# Nanobody mutations at the interface with a BppU N-terminal domain-containing protein

The target was a BppU N-terminal domain-containing protein from an Akkermansiaceae bacterium.

Target sequence: MPIIRKVTDIAAAGTFFPLQGSQYEYLPFNALIEFAIVNRDATGTNDLKATVYSGSDVLQEQANVDVKATATAVYPDDFLLQDVAAAGERIGVQLDSVASANAICLTVVRITPL

Starting nanobody, numbered sequentially: QVQLQESGGGLVQAGGSLRLSCAASGSISSLRVMGWYRQAPGKEREFVAGIFSHGYAIYADSVKGRFTISRDNAKNTVYLQMNSLKPEDTAVYYCAVLKSNNVDEDYVTESDVDYWGQGTQVTVSS

In silico complex, binder last:
Amino acid sequence: MPIIRKVTDIAAAGTFFPLQGSQYEYLPFNALIEFAIVNRDATGTNDLKATVYSGSDVLQEQANVDVKATATAVYPDDFLLQDVAAAGERIGVQLDSVASANAICLTVVRITPL
Amino acid sequence: QVQLQESGGGLVQAGGSLRLSCAASGSISSLRVMGWYRQAPGKEREFVAGIFSHGYAIYADSVKGRFTISRDNAKNTVYLQMNSLKPEDTAVYYCAVLKSNNVDEDYVTESDVDYWGQGTQVTVSS
Repeated sequence: MPIIRKVTDIAAAGTFFPLQGSQYEYLPFNALIEFAIVNRDATGTNDLKATVYSGSDVLQEQANVDVKATATAVYPDDFLLQDVAAAGERIGVQLDSVASANAICLTVVRITPL
Repeated sequence: QVQLQESGGGLVQAGGSLRLSCAASGSISSLRVMGWYRQAPGKEREFVAGIFSHGYAIYADSVKGRFTISRDNAKNTVYLQMNSLKPEDTAVYYCAVLKSNNVDEDYVTESDVDYWGQGTQVTVSS
């Protein structure tokens, strides 16, 4: 079962794509896809928004990313977004930050072949 | 136009400690991910530890709990504190600046590196 763990440095306002260019950005097989997105901003003041998609399906749009003190993703509790996707479909996460606060975003994707 | 200068290598007995330093000069942002790789004789260069601008650190499994990476952004300097050294830690240690601030925590390789240092020898005797 492939698992992707991307650490993204959100040092300034902007848009970020943690899964772009990764090995499983385009699924090689039909799969259950489970996403966890965790903001490691210990101050709790960063305005980080996530959009999560699987093929043409938007699973979440511009939602606040929860700040988590441990900076880890705990299965299953933190994997609240899921989809069943076909081989050849593209998966992705778009992170949008309007703040200049420092944040480290953890994006974890569990990929269970079906 | 980026230069990385390592220091602190040497000979140490097993169970001992060393602290490596790497000073970055030239046109380099303090926001870059920096790290350490190592190459033992006859082996490929492997990732050891990396540190993000905010101090978040990632480690190869073989060094977790024994090595600590840190940085001083005002000096553009990274440090590697190596404790409980083993003979298998013997290698040339290279400082590196990574290409991207978006890093696959489980799969960090040479292809992620933008700039390399010249290396410093660490030898751990049994």

All structures and binding changes described here were computed, and none was measured.

## CDR2 and CDR3 along the target's R5–D9 strand

The binder mutant Y56H/N102M/D104L/D106E was likely a large setback. In the starting binder, Y56 lay against target V7, R40 and I104, N102 hydrogen-bonded to target T8 and the P18 backbone, D104 touched target K6, and D106 formed a salt bridge with target R5. The mutant could not be placed reliably, and no single mutation could be blamed.

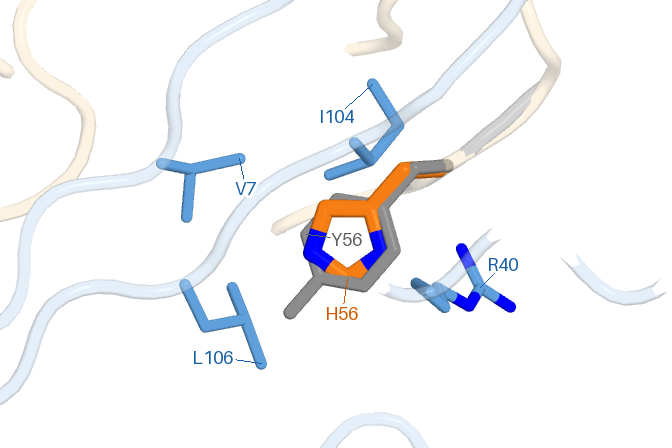
Y56H, overlaid on the earlier pose near target V7, R40 and I104, with the old side chain gray, the new one orange and target residues blue. Each close-up shows one of several predicted models, with close polar atoms joined by dashes; a bond that most other predictions lack is treated as absent in the text.

All told, the S53K/N101S/N102D/V103I mutant was predicted to bind more weakly than the start. Binder S53 and N102 had hydrogen-bonded to target D9 and T8, while the backbones of binder N101 and V103 had paired with those of target D9 and V7. Without a dependable structure, it was unclear which bonds survived.

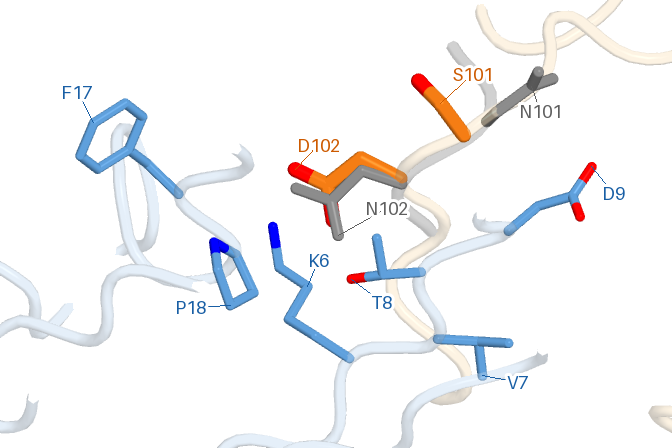
N102D and N101S, with target T8, D9 and P18.

Per the model, binding after F52V fell far below that of the start. The binder's phenylalanine had rested on target V7, D9 and I104. The smaller valine probably covered this largely nonpolar patch less well, although its position was uncertain.

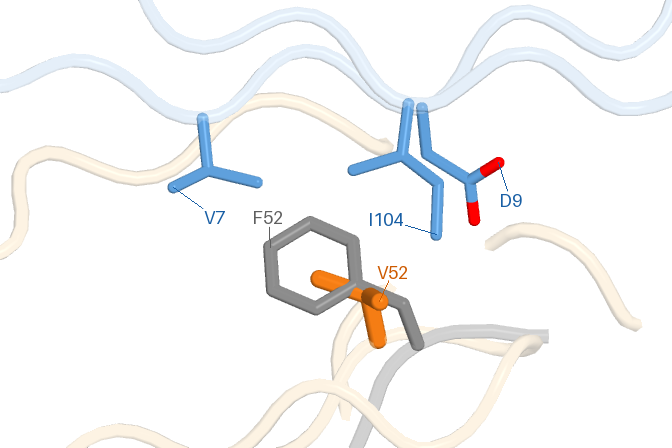
F52V, with target V7, D9 and I104.

The calculations suggested that N102K in the binder would severely compromise binding. Asparagine's short amide can both donate and accept hydrogen bonds, which plausibly suited target T8 and the P18 backbone. Lysine is longer, charged and only a donor, and no trustworthy complex emerged for it.

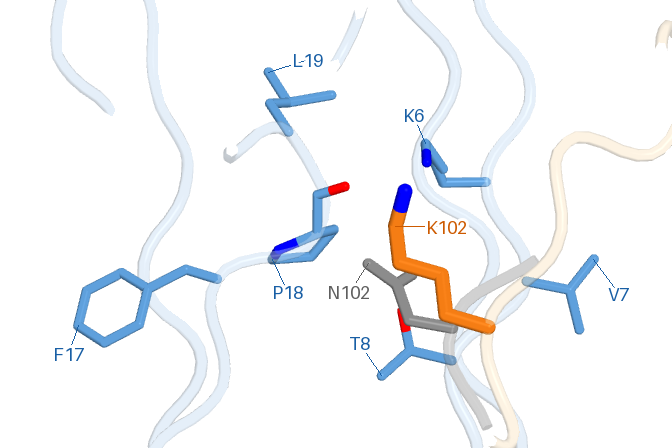
N102K, overlaid on the earlier pose near target T8 and P18.

The predicted affinity conferred by N101Y trailed that of the start by a wide margin. Binder N101 had sat against target D9, with their backbones hydrogen-bonded. A bulky ring may have disturbed that pairing, but the mutant's binding mode was unresolved.

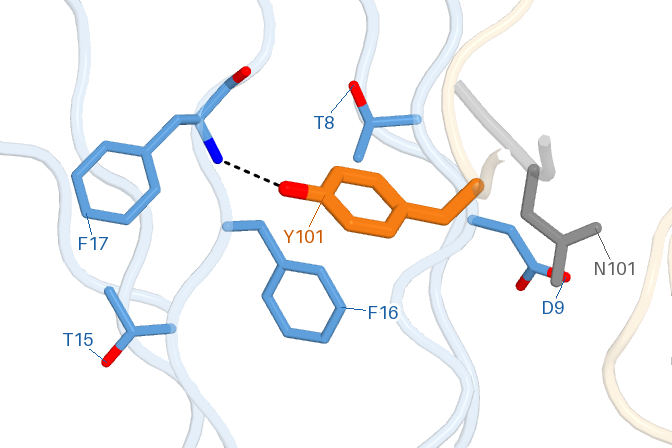
N101Y, with target T8, D9 and F16.

With H54F, Y56F, N101H and N102D, the binder was expected to grip far more loosely than the start. Binder H54 had hydrogen-bonded to target D9 and target N102, which a phenylalanine side chain cannot do. The other mutations removed the hydroxyl of binder Y56 and altered the residues facing target T8 and D9. No reliable structure was obtained, and their effects could not be separated.

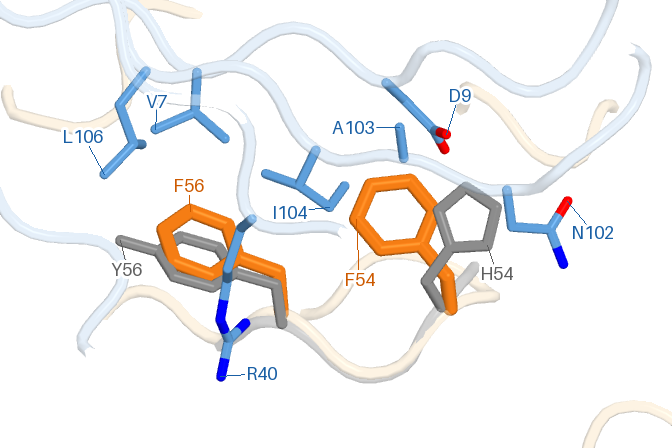
H54F and Y56F, overlaid on the earlier pose near target V7, D9, R40, N102 and I104.

## The CDR2 loop

G55D was likely an improvement, and this mutant became the best design so far. Neither glycine nor aspartate made a lasting contact with the target. Elsewhere, binder N102 gained contact with target F16, binder F52 lost target D9, and binder H54 lost its bond to target D9 and its contact with target A11. These changes did not explain the gain, which may have reflected loop shape or charge.

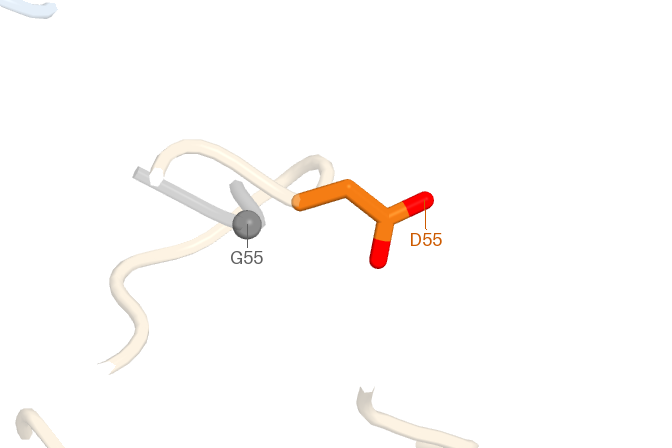
G55D, with no target residue near enough to draw.

Overall, F52V on the G55D background bound more weakly in the model than G55D alone. Valine retained target V7 and touched target D9, but no longer reached target I104. Binder D55 gained a salt bridge with target R40, while binder S53, Y56 and N102 lost interactions with target D9, R40 and F16, respectively. Both valine mutants thus suggested that this site needed the ring's reach.

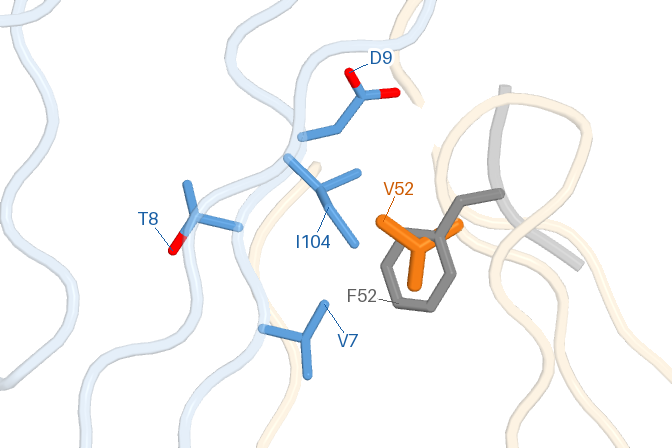
F52V, with target V7, T8, D9 and I104.

Modelled binding after S53T moved neither appreciably up nor down, and serine was retained. Threonine kept a hydrogen bond to target D9, although an additional bond involving the backbone was lost. The hydroxyl common to both residues may have been sufficient.

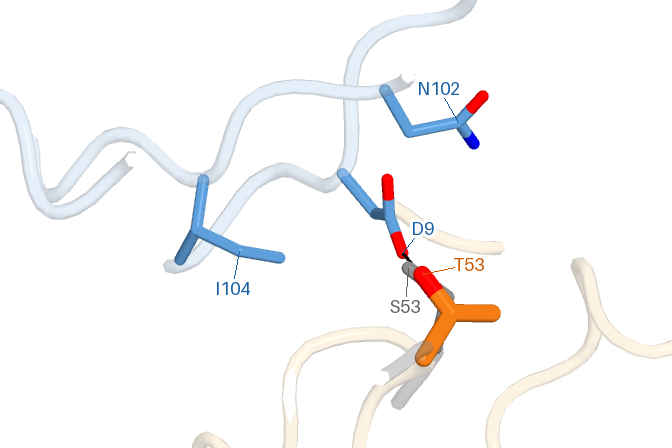
S53T, with target D9, N102 and I104.

## CDR3 and the CDR1 edge

N102A in the binder was predicted to impair binding greatly relative to the G55D design. Asparagine had bonded to target T8 and the P18 backbone while nestling against target T8, F16 and P18. A methyl group offers no hydrogen bonds and less surface, a plausible cause even though the mutant had no well-defined placement.

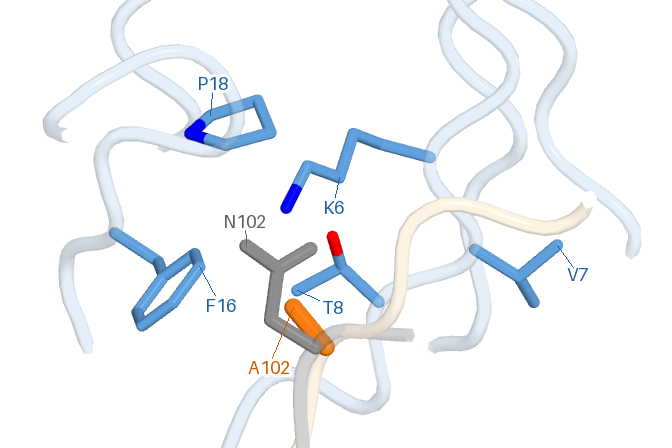
N102A, with target T8, F16 and P18.

The computed affinity with L31I roughly equalled that of the best design so far, and the mutation was not kept. Leucine had touched target A11 and target N102, whereas isoleucine held no persistent contact. Binder R32 instead reached target A11 and formed a salt bridge with target D9, possibly compensating.

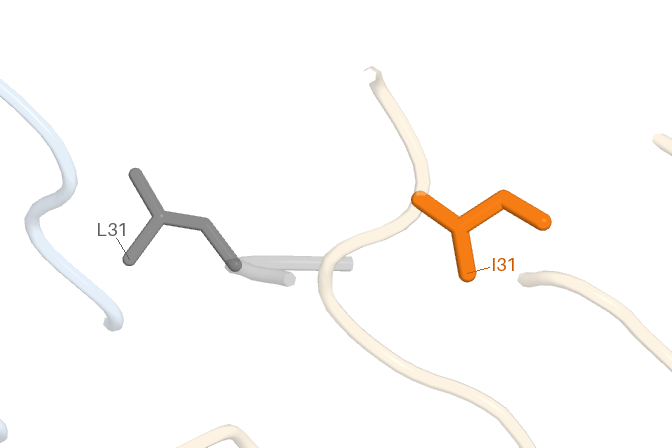
L31I, with the old binder overlaid on the new pose and no target residue near enough to draw.

Once N102Y was made, the binder was expected to hold the target much more loosely than the best design so far. The complex was too uncertain to interpret. Tyrosine's hydroxyl lies much farther from the backbone than asparagine's amide, so it probably could not reproduce the bonds to target T8 and P18.

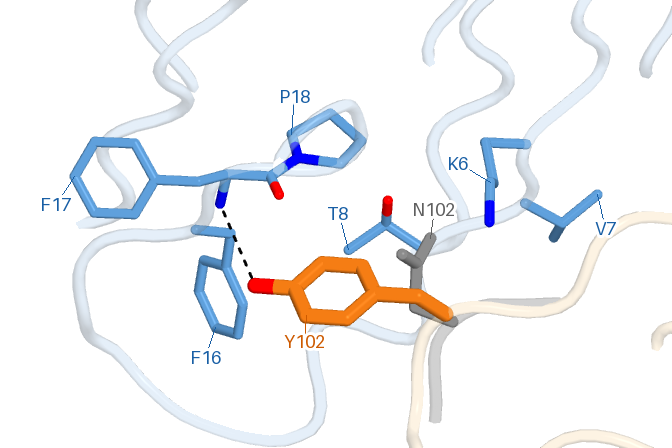
N102Y, with target T8, F16 and P18.

D106E was likely a setback. Both aspartate and glutamate lay against target R5 and formed a salt bridge with it, and binder F52 regained target D9, so the contacts did not account for the loss. The longer, more flexible glutamate may have been costlier to hold in place.

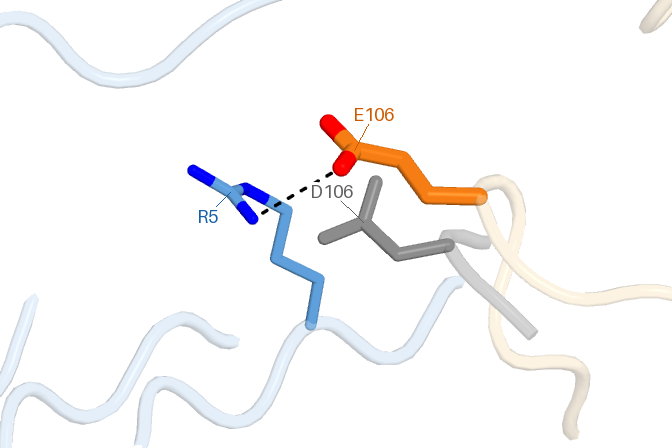
D106E, with target R5.

Taken together, Y56L, N102R, D104Y and D106Y gave weaker predicted binding than the best design so far. The binder shifted, and its L56 kept target I104 but exchanged target V7 and R40 for A71. Binder R102 and Y104 now paired with the backbones of target D9 and V7, while binder V103 and E105 lost their pairing with target V7 and R5. Binder Y106 touched target R5 without a salt bridge. The altered strand register may have contributed, but no one mutation could be singled out.

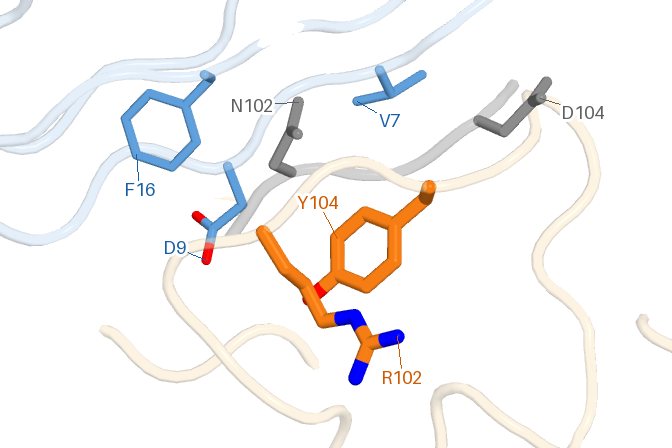
N102R and D104Y near target V7, D9 and F16, with the old binder overlaid on the new pose.

Per the model, binding dropped steeply when the binder's N102K mutation was added to the G55D design. As before, no convincing complex was found. The repeat supported the inference that lysine could not replace the compact amide beside target T8, F16 and P18.

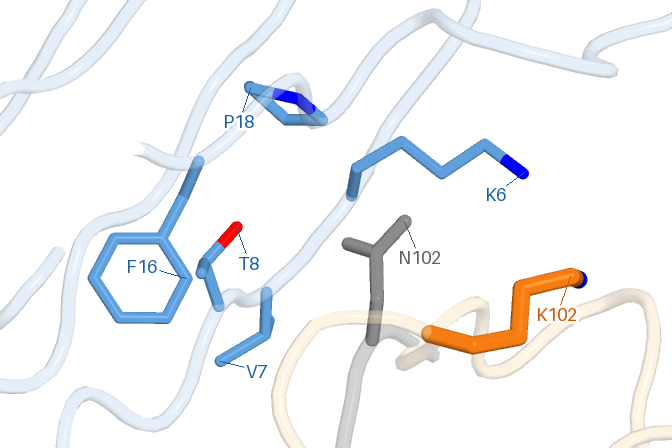
N102K, with target T8, F16 and P18.

N102H in the binder would probably have weakened binding relative to the best design so far. Histidine preserved the bond to target T8 and the contacts with target F16 and P18, but lacked the bond to the P18 backbone. Binder D106 also lost its close packing against target R5. The polar ring appeared to be only a partial mimic of asparagine.

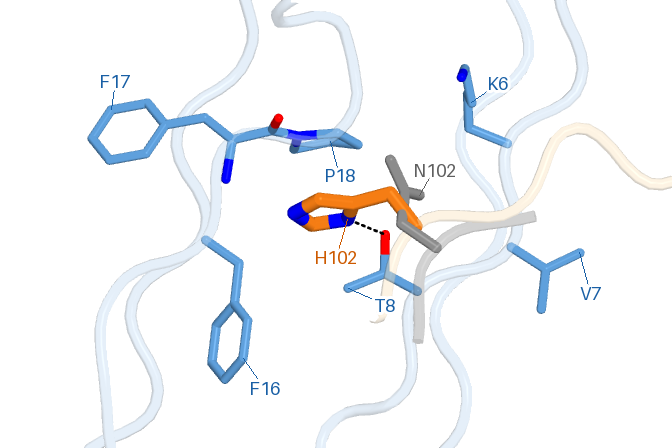
N102H, with target T8, F16 and P18.

## The target's loops and the strand beside them

The predicted affinity conferred by H54K exceeded that of the G55D design, and the double mutant became the best design so far. On this background, histidine had merely rested against target N102. Lysine kept that contact, hydrogen-bonded to the same residue's backbone and formed a salt bridge with target D41, while binder S53 gained a bond to target N102. A long side chain ending in a positive charge seemed well suited to reaching both the carboxylate and the backbone.

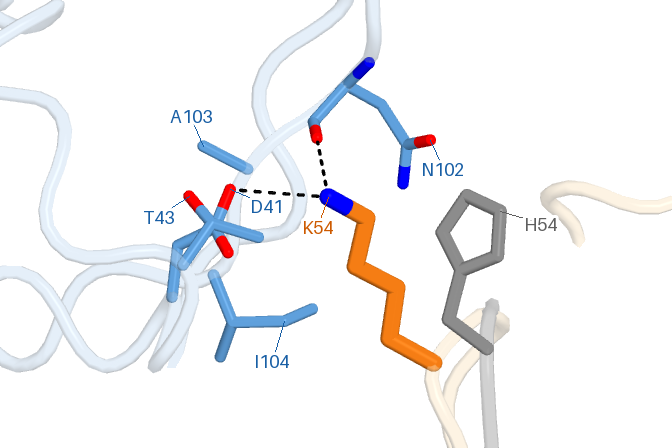
H54K, with target D41, N102 and I104.

With N102M added, the binder was predicted to grip more loosely than the H54K/G55D design. Methionine touched target T8 and P18 but lost the hydrogen bonds to both, along with the contact with target F16. Binder N101 also stopped packing against target D9. Nonpolar contact apparently did not make up for the missing amide.

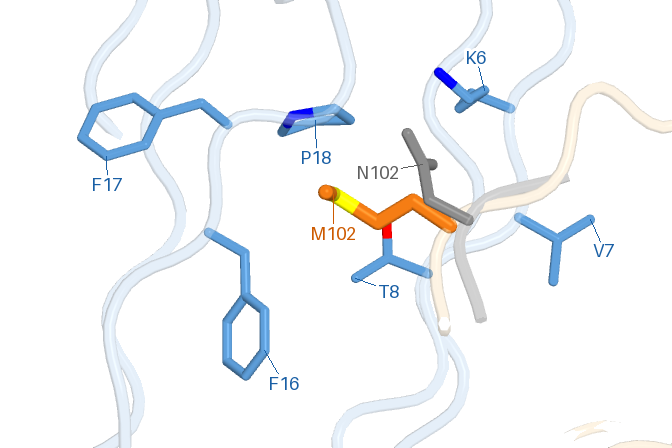
N102M, with target T8, F16 and P18.

The R32P/M34L/V103I/D114E combination was likely an improvement on the H54K/G55D design, and all four mutations were kept. Binder P32 lay against target D9, whereas arginine had made no stable contact in the preceding design. Binder I103 retained valine's backbone bond to target V7, and binder positions 34 and 114 had no steady contacts before or after. Binder N101 gained target F16, while binder L31 and S53 lost their interactions with target N102. Proline may have helped by stiffening CDR1, but no mutant isolated its effect.

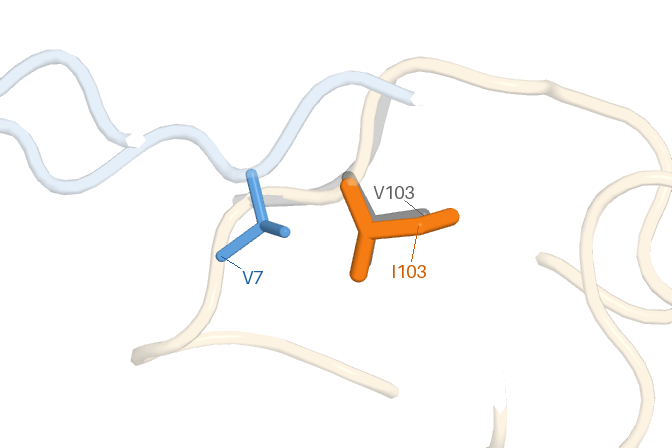
V103I, with target V7.

## The interface as a whole

The best design overall carried R32P, M34L, H54K, G55D, V103I and D114E. It was predicted to bind far better than the start, and its interface was modelled with confidence.

Final sequence: QVQLQESGGGLVQAGGSLRLSCAASGSISSLPVLGWYRQAPGKEREFVAGIFSKDYAIYADSVKGRFTISRDNAKNTVYLQMNSLKPEDTAVYYCAVLKSNNIDEDYVTESDVEYWGQGTQVTVSS

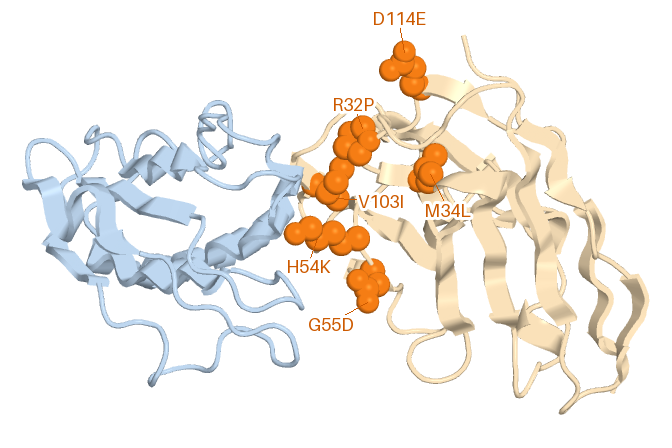
The final complex, with the target pale blue, the binder pale orange and side chains that differ from the start as orange spheres.

The predictions favored a CDR3 that paired with the target's strand, joining the backbones of binder positions 101, 103 and 105 to those of target D9, V7 and R5. The clearest side-chain preference was asparagine at binder position 102, bonded to target T8 and the P18 backbone. Alanine, lysine and tyrosine there were very costly, and histidine and methionine also fell short. Asparagine was strongly preferred to tyrosine at binder position 101, and aspartate outperformed glutamate at position 106, opposite target R5.

In CDR2, the predictions favored phenylalanine at 52 against target V7 and I104, lysine at 54 beside target D41, and aspartate at 55 despite its lack of a steady contact. Serine or threonine at binder position 53 served target D9 about equally. Binder Y56 covered target V7, R40 and I104, and binder P32 touched target D9, but neither position was tested alone. The changes to avoid were shrinking binder F52, replacing binder N102, adding bulk at binder N101, lengthening binder D106 and, more tentatively, anything that shifted the CDR3 strand out of register.